Engineer: This site on a bacterial cupin type-2 domain-containing protein mixes acidic and amide side chains with nonpolar patches. How can an antibody Fv cover the greasy parts while giving the polar groups partners to replace water?

Target: MSDSNWKVFVVDALRSQLDGAPVEYQEFLKVLALSCGIYHLAAGSTDMQSPHDEDEVYHVLSGRARMRLGDEERDVTPGTLLYVGATTDHSFFEIEEDMTLLVFFTGTAG

Starting Fv: VH: QVQLQQSDAELVKPGASVKISCKASGYRFTRQSMHWAKQKPEQGLEWIGYIYPGNGDTKYNEKFKGKATLTADKSSSTAYMQLNSLTSEDSAVYFCKRNSFDHWGQGTTLTVSS VL: DIQMTQSPASLSVSVGETVTITCRASENVGIYLAWYQQKQGKSPQLLVYAASFLADGVPSRFSGSGSGTQYSLKINSLQSEDFGSYYCQHSVKGKITFGGGTRLEIK

Computed backbone of the complex, before any changes:
């Protein structure tokens, strides 16, 4: 129907589609070069990630937790941006407040 | 190219059980909840519940507790709904749905007939 | 639980007319309100999320509005492919309830 090369999203509107599951990822954009989603992690939940082939960027919108990045650990709070290269072990842990993040993945090279 | 492929229509006798499947592809099955809904002919939609395949957590509409059991098999990317103690009131089309935008299975028709 | 009252239950209209369907919630649902279209024999499809945002690929003749407890879906210049059923849905506090539906039929 629409053939435009641009789309506009409002983050608060996208959050309306979260159904309240303790761990939830909602992809809202997928194109050749990248995909984007909203990631939700309730306080006390487990982030069950495995290394994967995409580079990714997280943008922490709300919440408080720690992040494992390879062999290092860091506190994360709202406003934190995290780049994680492909195949790097990473996960959120010690989730003290409900986390909501934007996540951007690289796509397959064309 | 997200796809949710549901199992074929079922014709069953009252009192039996049935297990409906929903095979997911085109996304990471363990990252998103799978919802189920019921639609009787010429009636509206009823939400049954969801399962989060990553850890097996479920939530049910109170109306369907004891009637429906939701499970998932991560290795086959397949969600299941078992319906027990079937009566004619269970005759309906059942849909699975990913919680992200606008991805529904094609529906599975269940007919409970004596 | 939050009850959703959708009206009208059915509506007979001609191509080119403008249609408004309403959904009333028993409690404030804020932006947690979506609209779905279901054509005969098909799965539902998302039209509107967050009360007023069109889902990808939905024609601009559709629009959603409302807040609090009262919401509307408007279809301008109705097309032949628009006949079918329409449902509102809330998802407040992780609970999902659909409205009773509106069947839109050709006059």
């Amino acid at each position: 129907m629409s053939d435009s090369n641009w789309k506009v999203f409002v983050v608060d509107a996208l959050r309306s589609q979260l159904d309240g599951a303790p761990v939830e990822y909602q992809e809202f954009l997928k194109v050749l070069a990248l995909s984007c989603g909203i990631y939700h992690l309730a306080a006390g939940s487990t982030d069950m990630q495995s290394p994967h082939d995409e580079d990714e960027v997280y943008h922490v919108l709300s919440g408080r937790a720690r992040m494992r990045l390879g062999d290092e650990e860091r506190d994360v709070t709202p406003g934190t941006l995290l780049y994680v290269g492909a195949t790097t072990d990473h996960s959120f842990f010690e989730i003290e407040e409900d986390m909501t993040l934007l996540v951007f993945f690289t796509g397959t090279a064309g | 190219q997200v796809q949710l492929q549901q199992s074929d229509a079922e014709l069953v006798k009252p009192g039996a059980s049935v297990k409906i499947s929903c095979k997911a592809s085109g996304y990471r099955f363990t990252r998103q909840s799978m919802h189920w809904a019921k639609q009787k002919p010429e009636q509206g939609l009823e939400w049954i519940g969801y399962i989060y395949p990553g850890n097996g957590d479920t939530k049910y509409n109170e109306k369907f507790k004891g009637k429906a059991t939701l499970t998932a098999d991560k290795s086959s990317s397949t969600a299941y709904m078992q319906l027990n103690s079937l009566t004619s009131e269970d005759s309906a089309v059942y849909f699975c749905k990913r919680n992200s935008f606008d991805h529904w299975g094609q529906g599975t028709t269940l007919t409970v007939s004596s | 639980d939050i009850q959703m009252t959708q009206s009208p239950a059915s509506l007979s209209v001609s191509v080119g007319e403008t249609v408004t369907i309403t959904c009333r919630a028993s409690e404030n649902v804020g932006i947690y309100l979506a609209w779905y279209q279901q054509k005969q024999g098909k799965s539902p499809q998302l039209l509107v999320y967050a009360a007023s945002f069109l889902a990808d690929g939905v024609p601009s003749r559709f629009s959603g509005s409302g807040s609090g407890t009262q919401y509307s879906l408007k279809i301008n210049s109705l097309q032949s492919e628009d006949f079918g059923s329409y449902y509102c849905q809330h998802s407040v506090k992780g609970k999902i309830t659909f409205g009773g539906g509106t069947r839109l039929e050709i006059k």

Analyst: The structures are models and every binding effect is predicted from them, with nothing measured. Numbering is sequential along each chain. Antibody residues carry VH or VL; the others are the target's. Each variant is made from the template, the best design so far.

Engineer: Take VH Y52L/D57W. The tyrosine lies against V23 and hydrogen-bonds to its backbone, while the aspartate only grazes P22.

Analyst: Predicted binding is greatly improved, and this becomes the template. The leucine meets E24 and the tryptophan covers A21 and P22. The Fv shifts, with VH R31 moving its backbone hydrogen bond from Y25 to E27 and pairing with E54. Added nonpolar burial plausibly helps, though neither substitution can be credited alone.

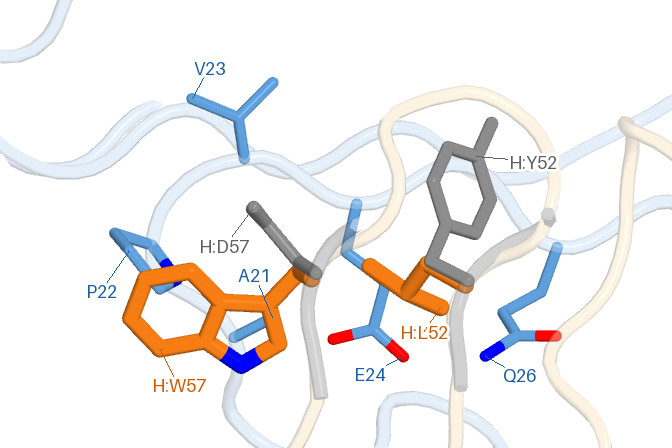
VH Y52L/D57W near A21, P22, V23 and E24, with old side chains gray, new ones orange and target residues blue. In every panel, a dashed line is a polar contact in that particular model; the text counts only contacts that most of the models share.

Engineer: What about VH S33G/W57D? The serine hydrogen-bonds to D19 and Q26, and the tryptophan covers A21 and P22.

Analyst: Computed binding goes down sharply. No reliable pose emerges, so I can only suspect the combined loss of a hydroxyl and an aromatic cover.

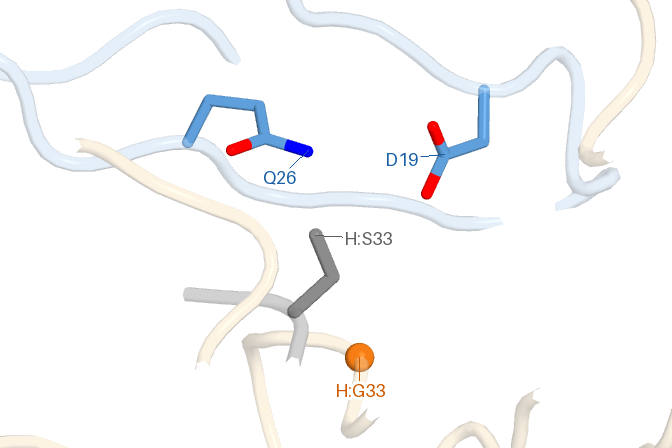
VH S33G with target D19 and Q26.

Engineer: And VH L52V with VL F53L? The VH leucine rests on E24, the VL phenylalanine on V10 and A13.

Analyst: That is predicted to weaken binding. The valine contacts M48, and VL L53 just brushes A13. The smaller side chains may fill the interface less well.

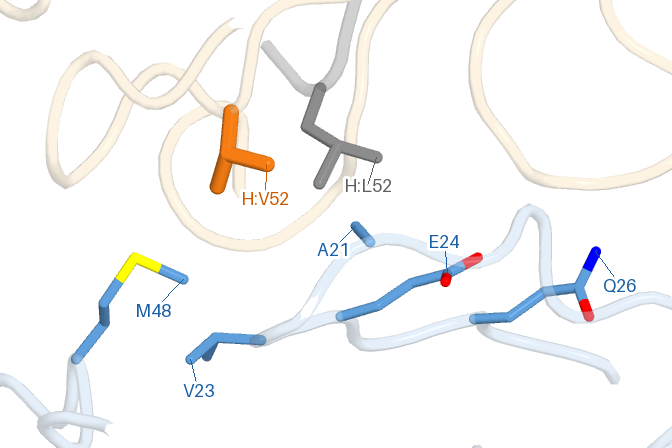
VH L52V with target V23, E24 and M48.

Engineer: VH Q32R/S33Y replaces a glutamine bonded to the E27 backbone and the serine bonded to D19 and Q26. What happens?

Analyst: Predicted binding is greatly reduced. Adjacent bulky residues might crowd CDR-H1, but the placement is too uncertain to say.

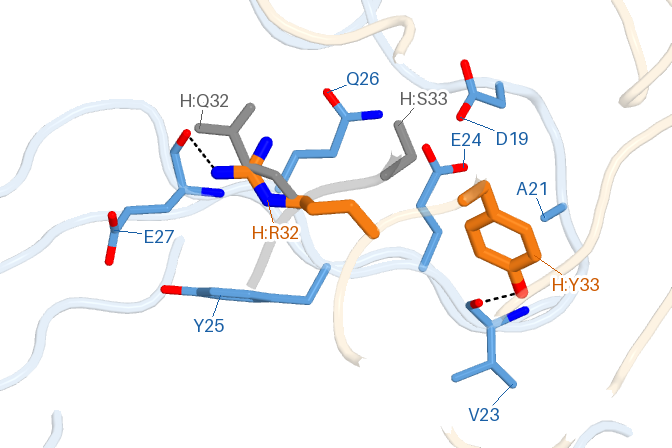
VH Q32R/S33Y with target D19, Q26 and E27.

Engineer: Suppose VH S33R alone replaces that partner of D19 and Q26.

Analyst: Computed binding goes down. The arginine reaches E24 and the Q17 backbone, but the Fv moves and VH H35 loses its hydrogen bond to D19. The new salt bridge apparently does not repay the rearrangement.

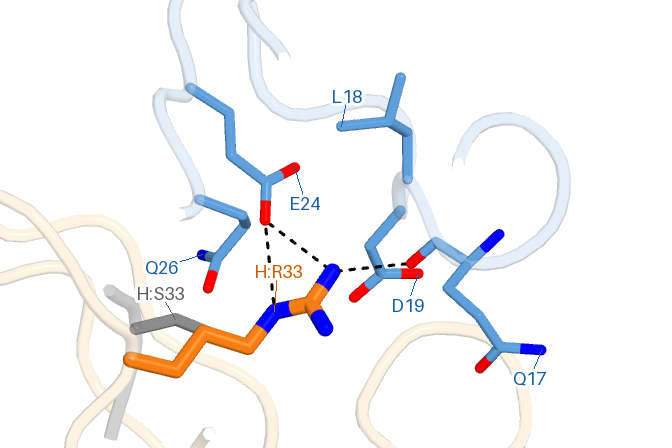
VH S33R with target Q17, D19, E24 and Q26.

Engineer: How about VH R31L/S33L? The arginine contacts Y25, E27 and F105 and pairs with E54; the serine bonds to D19 and Q26.

Analyst: Predicted binding is essentially unchanged, so the template stays. In a shifted pose, VH L31 lies against Y25, Y39 and M48, and VH L33 against D19, A21 and E24. New packing may roughly offset the lost polar bonds.

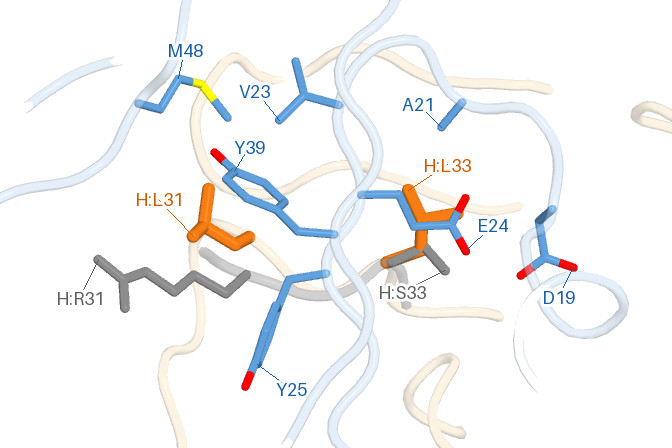
VH R31L/S33L with target D19, A21, E24, Y25, Y39 and M48.

Engineer: In CDR-L3, consider VL S91P/G94P. The serine skims S16, and the glycine shares a backbone hydrogen bond with D19.

Analyst: There is a large drop in computed binding. The backbone of VL P91 bonds to Q17 and VL P94 touches D19, but the pose changes, and VH S33 and VH H35 lose their bonds to D19. Proline is rigid and lacks an amide hydrogen, which probably suits this loop poorly.

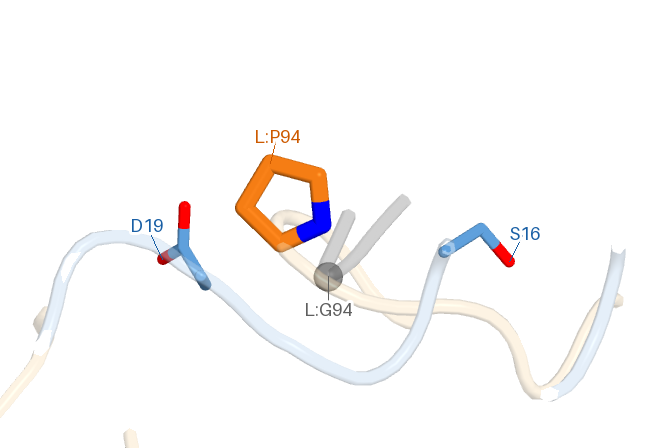
VL G94P with target S16 and D19.

Engineer: What of VH S33H/S100K? Both serines hydrogen-bond to D19, and VH S33 also to Q26.

Analyst: Predicted binding is reduced. The histidine bonds to the V23 backbone and the lysine to that of Q17. As the Fv shifts, VH R31 loses its bonds to E27 and E54. Taking both hydroxyls from D19 may cost more than these replacements return.

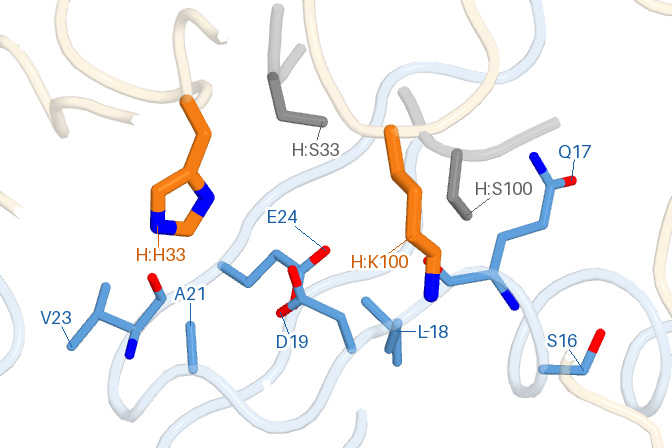
VH S33H/S100K with target Q17, D19, V23 and E24.

Engineer: And VH Y50L, where the tyrosine leans on D19?

Analyst: Computed binding holds about level, and the template keeps its tyrosine. Leucine also leans on D19, suggesting that this contact needs no aromatic ring.

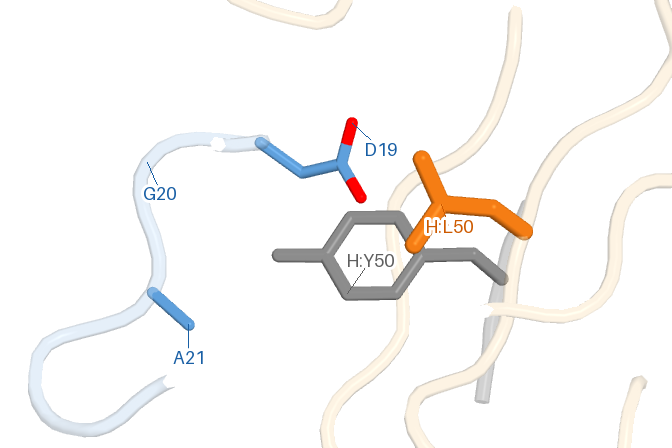
VH Y50L with target D19, G20 and A21.

Engineer: Take VH N99R with VL Y32L. The asparagine lightly touches Q17, D19 and Q26; the tyrosine sits on S16.

Analyst: The pair is predicted to weaken binding. Arginine finds no firm partner, and although leucine keeps the S16 contact, VL G94 loses its backbone bond to D19. A poorly paired charge could be part of the cost.

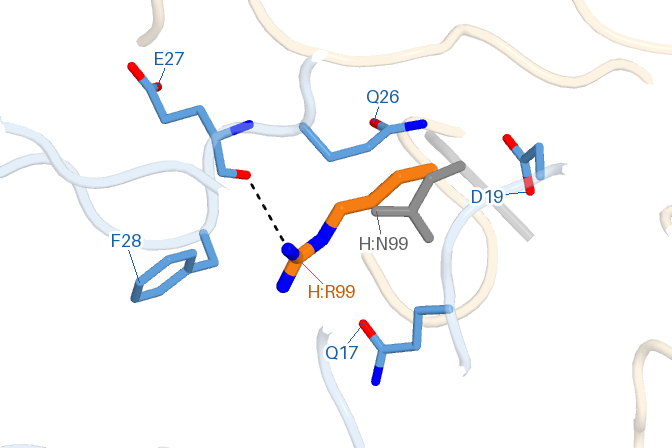
VH N99R with target Q17, D19 and Q26.

Engineer: What about VH R28K with VL A50G? The arginine forms a salt bridge with E54, and the alanine sits against A13.

Analyst: Computed binding goes down steeply. Lysine only grazes D53 and E54, glycine only S16, and VH S33 lets go of Q26. Arginine's reach and alanine's methyl group may both matter, but their effects are not separated.

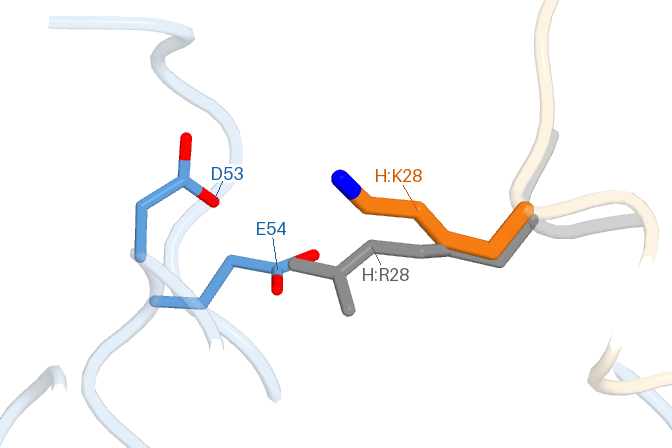
VH R28K with target D53 and E54.

Engineer: VL S91K changes the serine that skims S16. How does it fare?

Analyst: Predicted binding is improved, and the substitution joins the template. Lysine forms a salt bridge with D19 and hydrogen-bonds to the backbones of S16 and Q17. It seems long enough to place a positive charge between an acid and the carbonyls at a helix end.

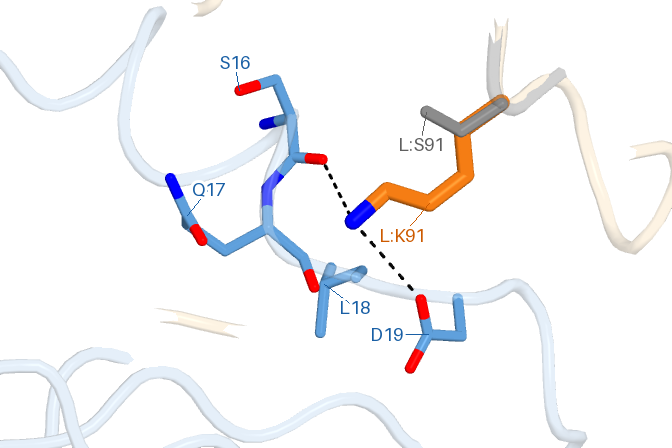
VL S91K with target S16, Q17 and D19.

Engineer: And VL K91M, replacing that partner of S16, Q17 and D19?

Analyst: It is predicted to weaken binding greatly. Methionine retains only packing against Q17. Since it is similar in size, the lysine's value most likely lies in its charged, hydrogen-bonding tip.

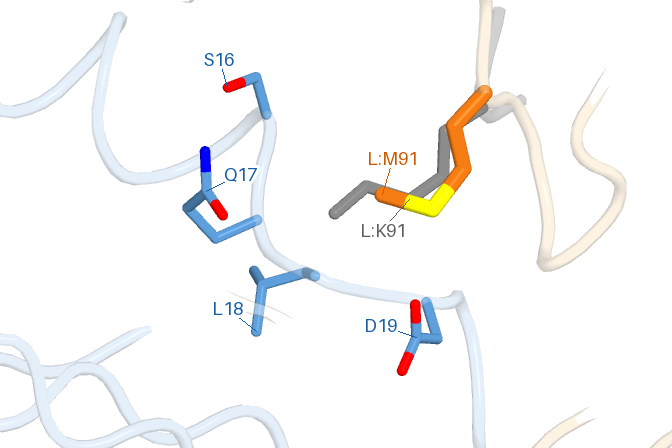
VL K91M with target S16, Q17 and D19.

Engineer: Consider VH Y50K with VL Y49I. The VH tyrosine contacts D19 and bonds to the A21 backbone; the VL one, a framework residue, rests on A13.

Analyst: Computed binding goes down. Lysine pairs with D19 and E24, but VH S33 and VH H35 lose their bonds to D19, and isoleucine makes no lasting contact. The new charge may merely displace existing partners while A13 loses cover.

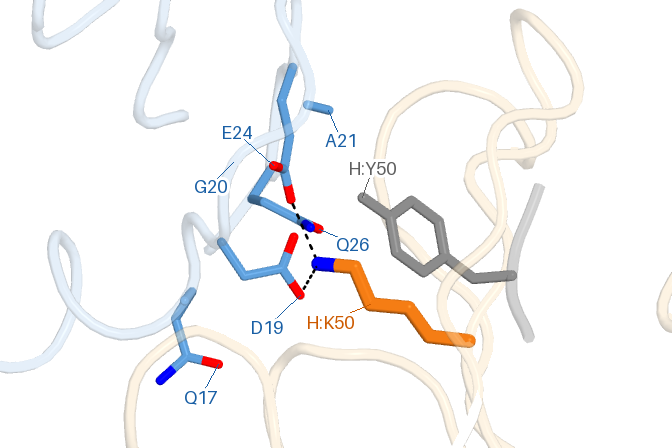
VH Y50K with target D19, A21 and E24.

Engineer: What does VL Y32K/Y49R do? Those tyrosines lie on S16 and A13, respectively.

Analyst: It reduces predicted binding. Lysine hardly reaches S16, and arginine only brushes V8, F9 and Q17. With no salt bridge formed, flexible cations seem poor replacements for rings along this helix.

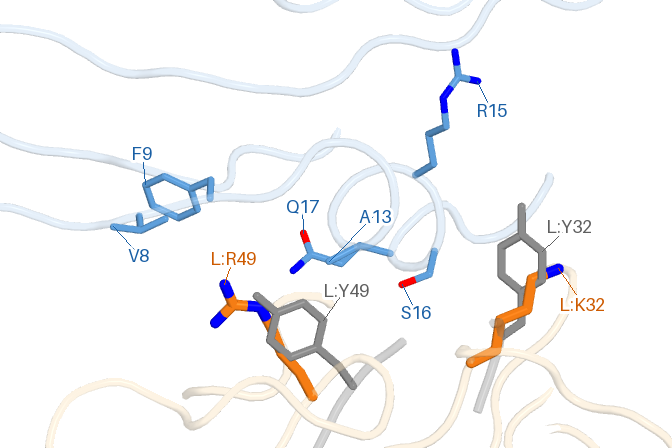
VL Y32K/Y49R with target V8, F9, A13, S16 and Q17.

Engineer: And VH Y27A with VL Y49W? The VH tyrosine grazes E27 and K30, while the VL one rests on A13.

Analyst: Predicted binding is much reduced. Tryptophan spreads over F9, A13 and L14, alanine has no stable contact, and the Fv shifts, taking VH R31 off E27 and E54. The larger ring may displace the Fv, or CDR-H1 may lose internal support; the contacts do not settle it.

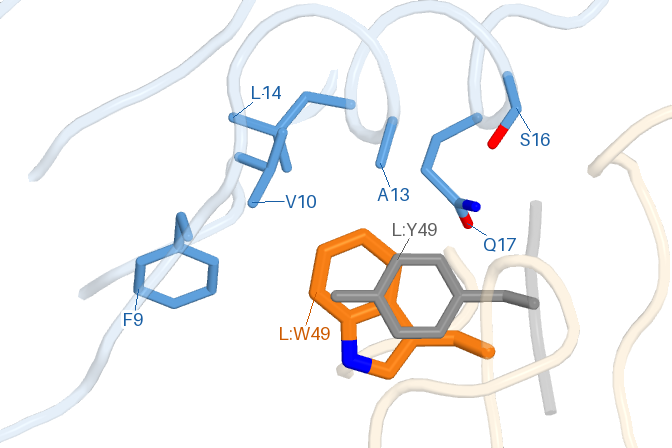
VL Y49W with target F9, A13 and L14.

Engineer: How about VH S33L/G54L? The serine bonds to D19 and Q26, and the glycine has no consistent target contact.

Analyst: Computed binding goes up, making this the template. VH L33 fits against D19, A21 and E24, and VH L54 reaches V23. The pose shifts, returning the backbone bond of VH R31 to Y25. Broader nonpolar contact is a likely reason, though neither leucine appears alone in any variant.

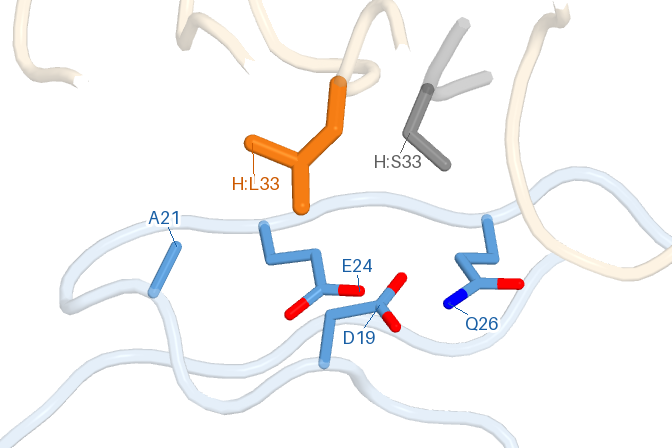
VH S33L with target D19, A21, E24 and Q26.

Engineer: Take VH R28Y with VL I31M. The arginine now lies against H52 and F105 and pairs with E54; the isoleucine skims A13 and S16.

Analyst: This variant is predicted to weaken binding. Tyrosine hydrogen-bonds to E54 and methionine settles on A13, which perhaps cannot make up for the lost salt bridge and packing.

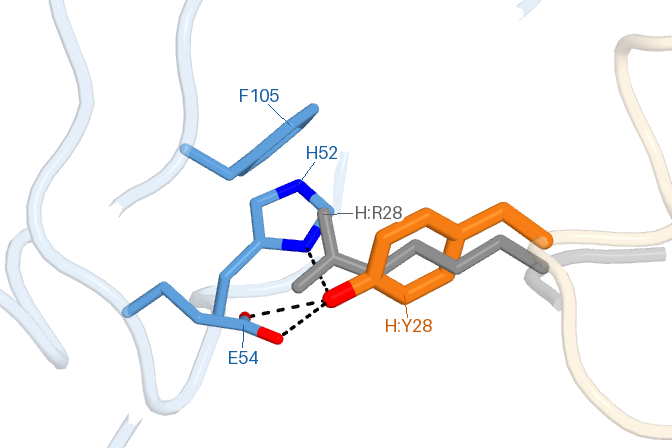
VH R28Y with target H52, E54 and F105.

Engineer: Which design comes out best overall?

Analyst: The one carrying VH S33L/Y52L/G54L/D57W and VL S91K, whose predicted binding is greatly improved over the start.

Its sequence: VH: QVQLQQSDAELVKPGASVKISCKASGYRFTRQLMHWAKQKPEQGLEWIGYILPLNGWTKYNEKFKGKATLTADKSSSTAYMQLNSLTSEDSAVYFCKRNSFDHWGQGTTLTVSS VL: DIQMTQSPASLSVSVGETVTITCRASENVGIYLAWYQQKQGKSPQLLVYAASFLADGVPSRFSGSGSGTQYSLKINSLQSEDFGSYYCQHKVKGKITFGGGTRLEIK

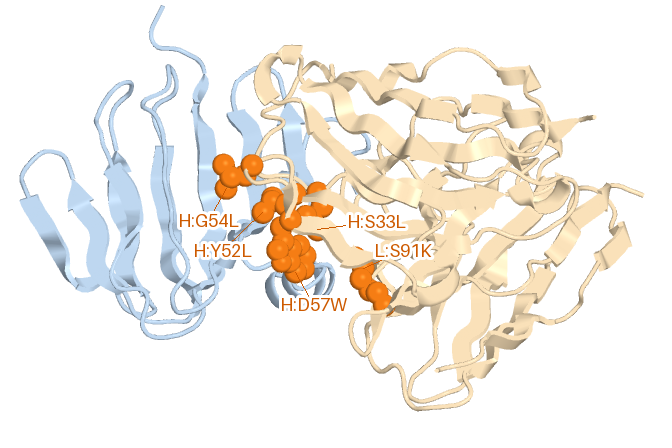
The final complex, with the target pale blue, the Fv pale orange and side chains that differ from the start as orange spheres.

Engineer: So what does this target want from a binder?

Analyst: The predictions favor well-placed positive charges beside nonpolar cover. The clearest case is lysine at VL 91, serving D19 and the Q17 backbone, while VH H35 also bonds to D19. Paired substitutions, which are less conclusive, favor arginine at VH 28 for E54, and leucines at VH 33, 52 and 54 with tryptophan at VH 57 over the stretch from D19 to E24. Along the helix from A13 to Q17, they favor keeping VL Y32, VL Y49, VL A50 and VL F53. The final model also sets VH F101 against L14 and F28, and pairs VH R98 with E27 and VL D56 with K7, though no variant probes these.

They disfavor the proline pair in CDR-L3, methionine at VL 91, arginine at VH 33, and trading the VL aromatics for smaller or charged residues. An added salt bridge seems to help predicted binding when it leaves the existing partners of D19 in place.